# Mutating an antibody Fv against the molybdopterin synthase sulfur carrier subunit

A phenylalanine, set between two prolines and a flexible Ala-Gly-Gly tail, marked the binding site on the target, the molybdopterin synthase sulfur carrier subunit from Actinomycetes. All structures and effects described here were computed, not measured.

Target sequence: MITVRYFAGARDAAGTETETVDTGTLGTLTEQIVAAHPTLADVLPRCSVLADGIRVHDPATPLSPGSTVDVLPPFAGG

Starting antibody Fv: VH: QITLKESGPTLVKPTQTLTLTCTVSGFSLTSSDVNWIRQPPGKALEWLGVILGSGRTRYNAAFMSRLTITKDNSKNQVVLTMNNMDPVDTATYYCARNFFPEDGEDDYYWGQGTLVTVSS VL: DIQMTQSPSSLSASVGDRVTITCKASQDIPGVLAWYQQKPGKAPKLLIIDASSRRTGVPDRFSGSGYGTDFTFTISSLQPEDIATYFCQQGLDYPFTFGQGTKLEIK

Co-folded model of the target and the binder:
Amino acid sequence: MITVRYFAGARDAAGTETETVDTGTLGTLTEQIVAAHPTLADVLPRCSVLADGIRVHDPATPLSPGSTVDVLPPFAGG
Amino acid sequence: QITLKESGPTLVKPTQTLTLTCTVSGFSLTSSDVNWIRQPPGKALEWLGVILGSGRTRYNAAFMSRLTITKDNSKNQVVLTMNNMDPVDTATYYCARNFFPEDGEDDYYWGQGTLVTVSS
Amino acid sequence: DIQMTQSPSSLSASVGDRVTITCKASQDIPGVLAWYQQKPGKAPKLLIIDASSRRTGVPDRFSGSGYGTDFTFTISSLQPEDIATYFCQQGLDYPFTFGQGTKLEIK
């Protein structure tokens, strides 16, 4: 299970501060959270995504069970 | 080319309401967030609040009771309203667009700023 | 609120010197930190995002590092045009907060 945390404008778009999703890759995580929160579809491409504090970009990036993913809107640190 | 420019009064008396307008160009207010930030002379920058592309707002709790941010998407204008001004509110006020990774390499995400002096 | 404490508040150095400025967050912000340069009478200019990623066009002498709460900004060889005030900013959550700044002068 991956813990997803939403900050600032991403939290507003998701309508929640945190949730858990199945483990996988960044790509599968993205698909699942957009499916759960359709409003993220327009916001998420503009967000920075951190896996355990490290910025990740590649949809094939593996996410380990127990990882935390942070979704950060642009401007304040990217 | 992306630009933001603050306009409004440069002198306000204590207790009066400040209204500043940020006029933007080169991007749409429906797809971008615009922040207001101020800098008292010789002091740190203070984030005041943001209006999102959706029109939702978030305010710094320290200013929330007297701060309103609105926008007119068709006029490319974002408006800051701050009630009950005090001399401690003297600062340069900036509007600033969120930096987006997919945007082009513009070096100008902040307005030039406007100094507002609050004094009798 | 996340407080950003920056040190030193002012610094005087010679051309060619290595300059180091630090920023400390009151809570963990992983790498969600930006560095700005502000020259007198001008708006802040964004130099570095995500603690270490330079923006395009920013000279290689500017660098940043850090993770968690402790962050460092370095100018490897100070140039005359680097006279400015430098600020850090956390971008993790509202309200976005800034360090109080470091005023850099040339001896």
């Amino acid at each position: 299970m991956i813990t997803v945390r939403y900050f600032a404008g991403a939290r507003d778009a998701a309508g929640t501060e945190t949730e858990t999703v199945d483990t996988g890759t960044l790509g599968t995580l993205t698909e699942q959270i957009v499916a759960a929160h359709p409003t993220l579809a327009d916001v998420l491409p503009r967000c920075s995504v951190l896996a355990d504090g490290i910025r990740v970009h590649d949809p094939a990036t593996p996410l380990s069970p127990g990882s935390t993913v942070d979704v950060l809107p642009p401007f304040a640190g990217g | 080319q992306i630009t933001l420019k603050e306009s409004g009064p440069t002198l306000v008396k204590p207790t009066q309401t400040l209204t500043l307008t940020c006029t933007v160009s080169g991007f749409s207010l429906t797809s971008s967030d615009v922040n207001w930030i101020r800098q008292p002379p010789g002091k740190a920058l203070e984030w005041l609040g943001v209006i999102l592309g959706s029109g939702r707002t978030r305010y710094n709790a320290a200013f929330m009771s007297r701060l309103t941010i609105t926008k007119d998407n068709s006029k490319n204008q974002v408006v800051l309203t701050m009630n009950n001004m005090d001399p401690v509110d003297t600062a340069t006020y900036y509007c600033a667009r969120n930096f987006f990774p997919e945007d082009g390499e513009d070096d100008y995400y902040w307005g030039q700023g406007t100094l507002v002096t609050v004094s009798s | 609120d996340i407080q950003m404490t920056q040190s030193p508040s002012s610094l005087s150095a010679s051309v060619g010197d290595r300059v180091t400025i630090t920023c400390k967050a009151s809570q963990d912000i992983p790498g969600v930190l930006a560095w700005y340069q502000q020259k007198p009478g001008k708006a802040p200019k964004l130099l570095i995002i995500d603690a270490s990623s330079r923006r395009t066009g920013v000279p290689d002498r500017f660098s940043g590092s850090g993770y968690g709460t402790d962050f460092t900004f370095t100018i490897s060889s100070l140039q005359p045009e680097d006279i400015a005030t430098y600020f850090c900013q956390q971008g993790l959550d509202y309200p976005f907060t800034f360090g109080q700044g470091t005023k850099l002068e040339i001896k």

Numbering is sequential along each chain. Binder residues carry VH or VL, and all others belong to the target. At the start, both chains touched Phe75, the VL CDR3 loop lay against Phe7 and Ala8, and VH Arg56 and VH Arg58 formed salt bridges with Asp12.

1. VH Asn98Trp put a large aromatic ring in CDR3, where the asparagine had rested against Pro74 and Phe75. Introduced into the starting binder, it was predicted to be neutral for binding. The tryptophan lay on Ala76 instead, apparently trading one contact for another, and the starting design was kept.

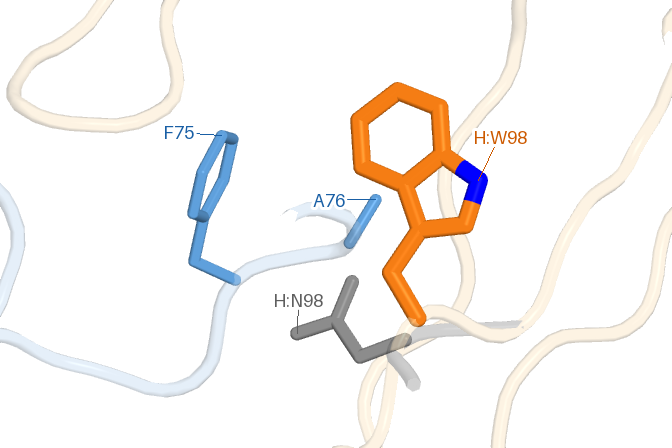
VH Asn98Trp near Phe75 and Ala76, with the old binder laid onto the new pose, the old side chain gray, the new one orange and target residues blue. These views use one predicted model apiece and draw its polar contacts as dashes; the discussion ignores those that don't recur across predictions.

2. VH Phe99Val shrank a CDR3 residue that had only grazed Pro74 and Phe75. The mutation left predicted affinity about as it was and was set aside. The pose shifted and the valine's backbone hydrogen-bonded to that of Phe75, but VH Asn35 and VL Phe96 lost contact with Phe75, perhaps cancelling the gain.

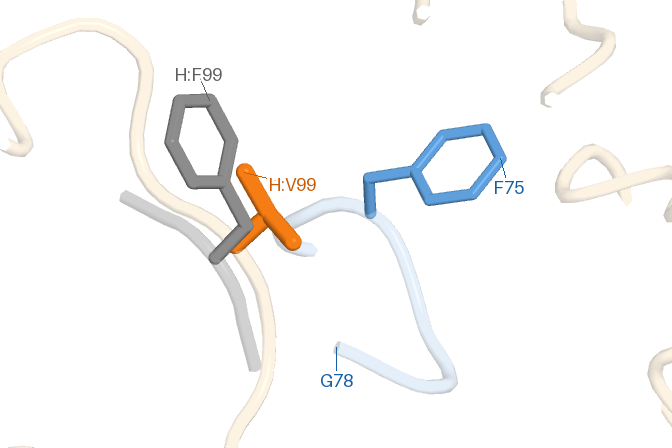
VH Phe99Val near Phe75 and Gly78, with the old binder laid onto the new pose.

3. VL Pro30Phe replaced a CDR1 proline that scarcely reached Leu50 and Asp70. Bearing this mutation, the binder was predicted to bind far more strongly, and it became the best design so far. In a shifted pose, the ring settled against Phe7, Leu50, Asp70 and Leu72. Covering this largely hydrophobic patch on the target's strands probably supplied the gain.

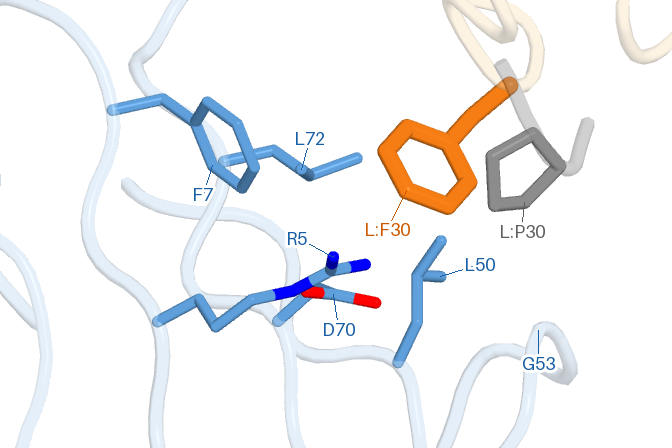
VL Pro30Phe with Arg5, Phe7, Leu50, Gly53, Asp70 and Leu72.

4. VH Ser31Trp enlarged a CDR1 serine in faint contact with Arg46. Introduced into the best design so far, it was neutral for computed binding and was not kept. The new residue hydrogen-bonded to Arg46 through its backbone, so the ring itself seemed to add little.

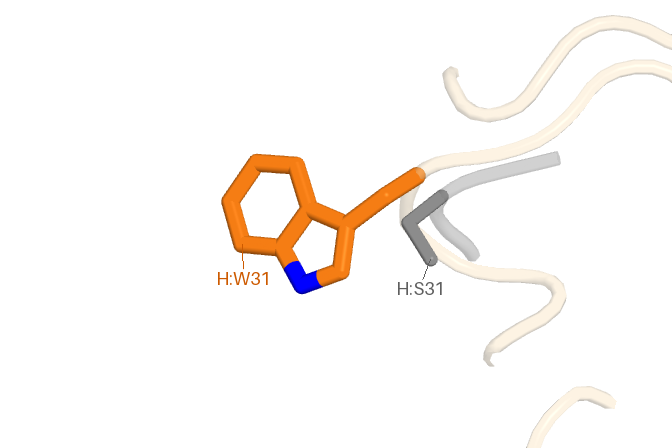
VH Ser31Trp, with no target residue close enough to be drawn.

5. VH Asn35Ser shortened a CDR1 side chain that now lay against the terminal Gly78. The mutation improved predicted affinity and was carried forward. Serine hardly touched Gly78, but VH Trp47 and VL Gln89 gained hydrogen bonds to that residue's backbone, and VL Ile49 met Ala76. The smaller residue probably made room for the tail between the chains, outweighing losses that included a salt bridge from VH Glu102 to Arg46.

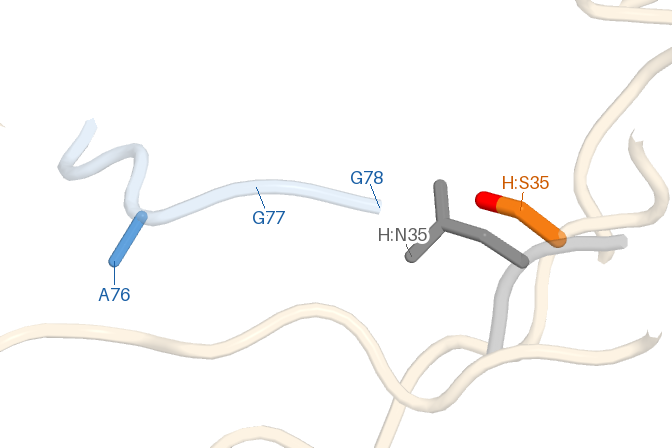
VH Asn35Ser beside Ala76, Gly77 and Gly78.

6. VH Phe99Tyr added a hydroxyl to the CDR3 ring, which by then brushed Ala76 and Gly77. With this mutation, the binder was expected to bind about as strongly as before, so phenylalanine stayed. Tyrosine hydrogen-bonded to Arg46 and pressed against it and Pro74. These added contacts did not explain the flat result.

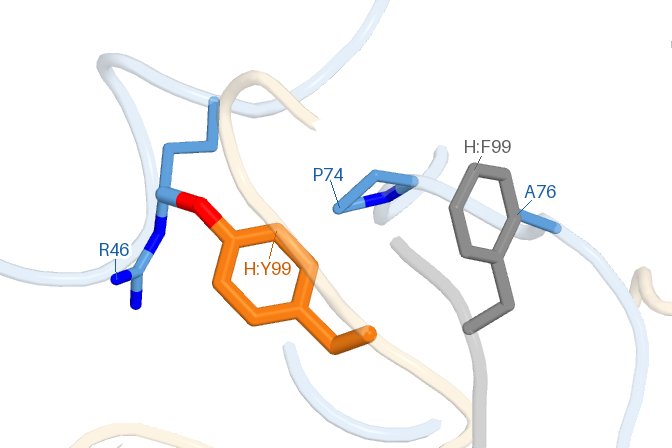
VH Phe99Tyr with Arg46, Pro74 and Ala76.

7. VL Phe30Pro restored the CDR1 proline in place of the ring covering Phe7, Leu50, Asp70 and Leu72. In this binder, it was a large setback for predicted binding and was rejected. Proline reached only Leu50, the pose moved, and VH Trp47 and VL Gln89 lost their bonds to Gly78. The ring thus appeared to steady the wider interface too.

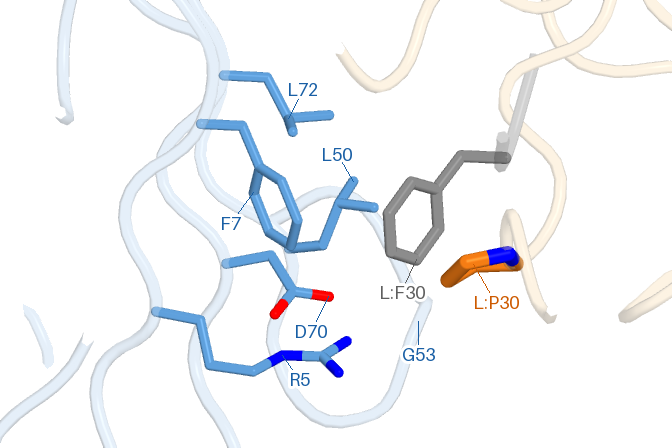
VL Phe30Pro with Arg5, Phe7, Leu50, Gly53, Asp70 and Leu72.

8. VH Phe100Arg placed a positive charge in CDR3, where the phenylalanine had lightly touched Pro74. It weakened modelled affinity and was dropped. The arginine sat close to Arg46, making repulsion between like charges a likely cause. The hydrogen bond from VL Tyr36 to Gly78 also disappeared.

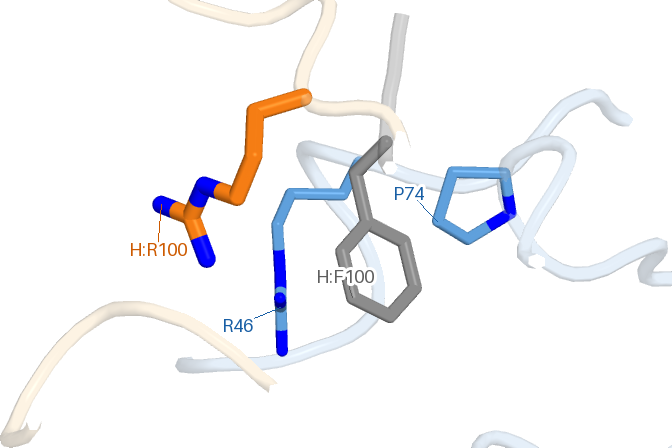
VH Phe100Arg near Arg46 and Pro74.

9. VL Phe30Ala left only a methyl group where the CDR1 ring had met Phe7, Leu50, Asp70 and Leu72. Bearing it, the binder was predicted to bind far less strongly, and phenylalanine was retained. Alanine made no lasting target contact, and the pose shifted. Like proline, it was presumably too small to span the patch.

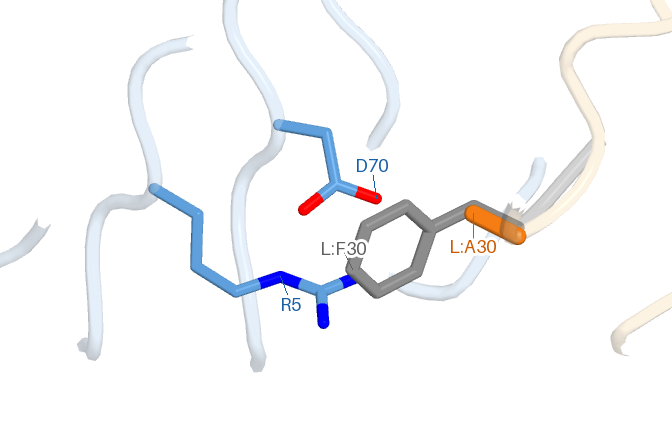
VL Phe30Ala near Arg5 and Asp70, with the old binder laid onto the new pose.

10. VH Ala96Ser added a hydroxyl at the base of CDR3, just within reach of Gly78. Introduced here, it made no clear difference to predicted binding and was not adopted. Serine touched Gly78 as faintly as alanine had, suggesting that its hydroxyl found no useful partner on the target.

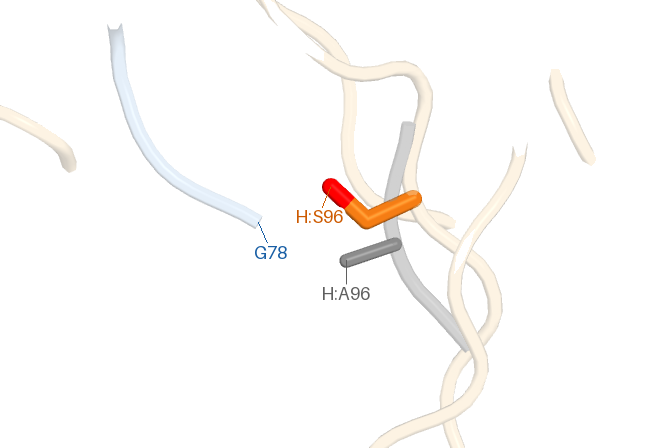
VH Ala96Ser beside Gly78.

11. VH Phe99Asn exchanged the CDR3 ring near Ala76 and Gly77 for a small amide. It left computed affinity essentially unchanged and was not kept. Asparagine skimmed the stretch from Pro74 to Gly77, while VH Pro101 met Ala76 and VL Tyr94 hydrogen-bonded to the Gly9 backbone. With valine and tyrosine also neutral, this position seemed tolerant of both size and polarity.

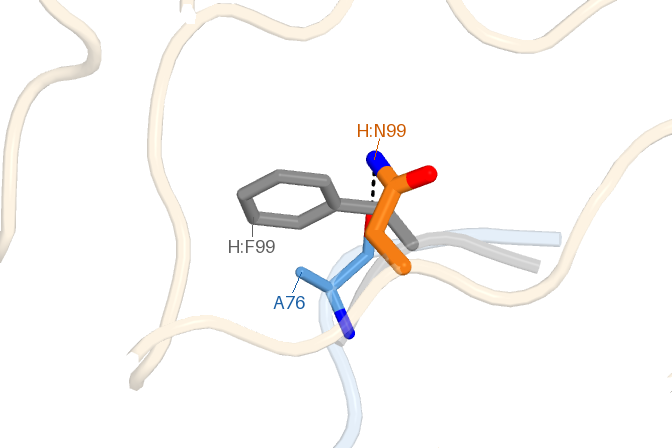
VH Phe99Asn beside Ala76.

12. VL Gly91Ala added a methyl group to a CDR3 glycine at the edge of Phe75. Carrying it, the binder was predicted to bind less strongly, so glycine stayed. Alanine contacted Phe75, but VL Val32 no longer did, and VH Trp47 and VL Tyr36 lost their hydrogen bonds to Gly78. Even this small addition may have displaced the tail.

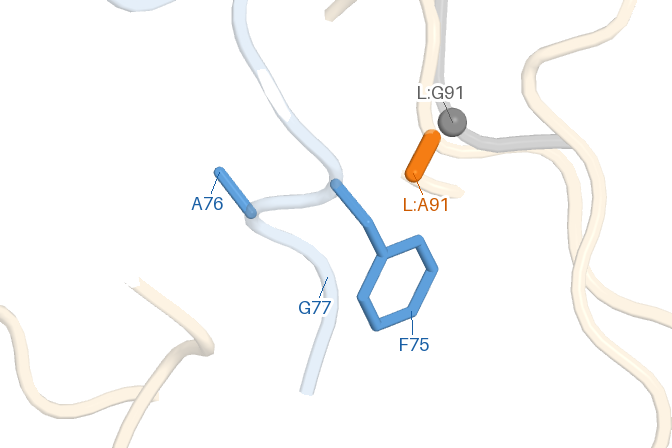
VL Gly91Ala with Phe75, Ala76 and Gly77.

13. VH Leu52Gln put an amide in CDR2, where leucine had made only glancing contact with Asp12. Introduced into this binder, it was an improvement for predicted binding and gave the new best design so far. Glutamine hydrogen-bonded to Asp12, which a leucine side chain cannot do. VL Tyr94 also bonded to Gly9, but that had brought no benefit in design 11, so the Asp12 bond was the likelier cause.

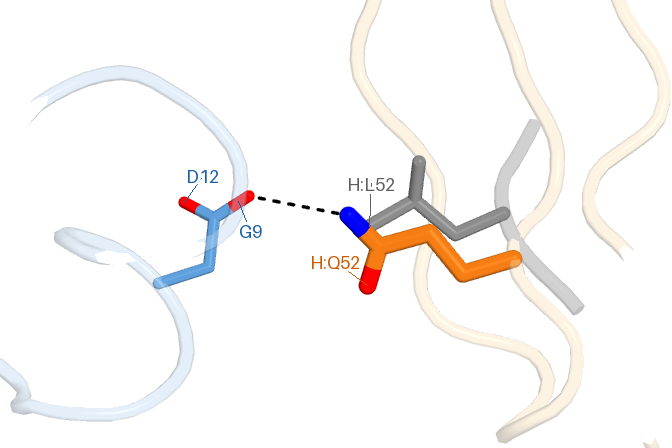
VH Leu52Gln with Gly9 and Asp12.

14. VL Gly91Trp set a bulky ring in CDR3, where glycine had grazed Pro73 and Phe75. It weakened predicted affinity and was discarded. Tryptophan lay against Phe75, while VL Val32 lost that contact and VH Ser35 and VH Trp47 lost hydrogen bonds to Gly78. As with alanine, a side chain here seemed to take up space the tail needed.

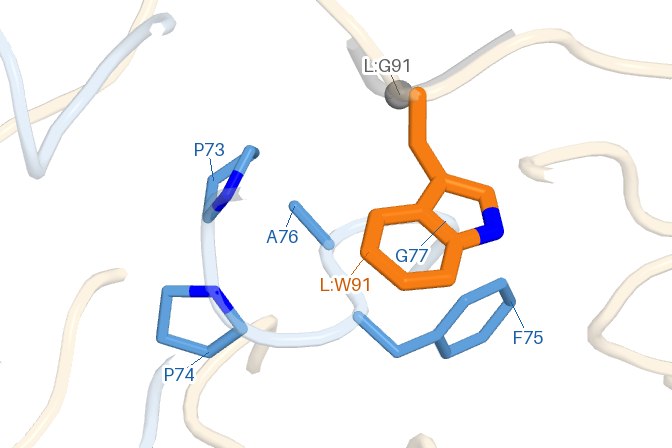
VL Gly91Trp with Pro73, Pro74, Phe75, Ala76 and Gly77.

15. VL Tyr94Phe removed the hydroxyl from a CDR3 tyrosine that rested on Ala8 and hydrogen-bonded to Asp12 and the Gly9 backbone. Bearing this mutation, the binder was predicted to bind far less strongly, and tyrosine was retained. The ring still met Ala8, but those hydrogen bonds vanished, as did the ones from VL Tyr36 and VL Gln89 to Gly78. The hydroxyl probably served as an anchor on which more distant contacts depended.

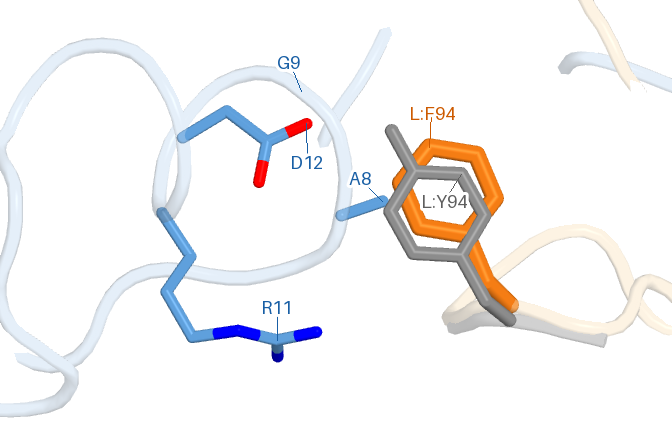
VL Tyr94Phe with Ala8, Gly9, Arg11 and Asp12.

The best overall was design 13, combining VL Pro30Phe, VH Asn35Ser and VH Leu52Gln. It was predicted to bind far better than the start, with a confidently modelled interface.

Final sequence: VH: QITLKESGPTLVKPTQTLTLTCTVSGFSLTSSDVSWIRQPPGKALEWLGVIQGSGRTRYNAAFMSRLTITKDNSKNQVVLTMNNMDPVDTATYYCARNFFPEDGEDDYYWGQGTLVTVSS VL: DIQMTQSPSSLSASVGDRVTITCKASQDIFGVLAWYQQKPGKAPKLLIIDASSRRTGVPDRFSGSGYGTDFTFTISSLQPEDIATYFCQQGLDYPFTFGQGTKLEIK

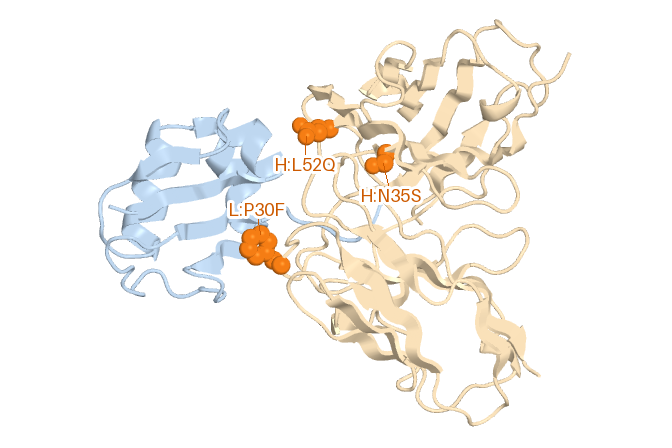
The whole final complex, with the target pale blue, the binder pale orange and the side chains that differ from the start as orange spheres.

The predictions favored a binder that held the target by its strands, its helix and its tail. The strand patch around Phe7, Leu50 and Leu72 called for a large hydrophobic side chain at VL 30, with phenylalanine far ahead of proline or alanine. The helix bearing Gly9 and Asp12 suited hydrogen-bond donors, namely VL Tyr94 and VH Gln52, alongside the salt bridge from VH Arg58. The tail from Phe75 to Gly78 appeared to need room, with serine at VH 35 and glycine at VL 91 letting its end bond to VH Trp47, VL Tyr36 and VL Gln89.

The mutations tried at VH 31, 96, 98 and 99 mattered little. The predictions argued against shrinking VL Phe30, removing the hydroxyl of VL Tyr94, adding a side chain at VL Gly91, or placing a positive charge at VH 100 beside Arg46.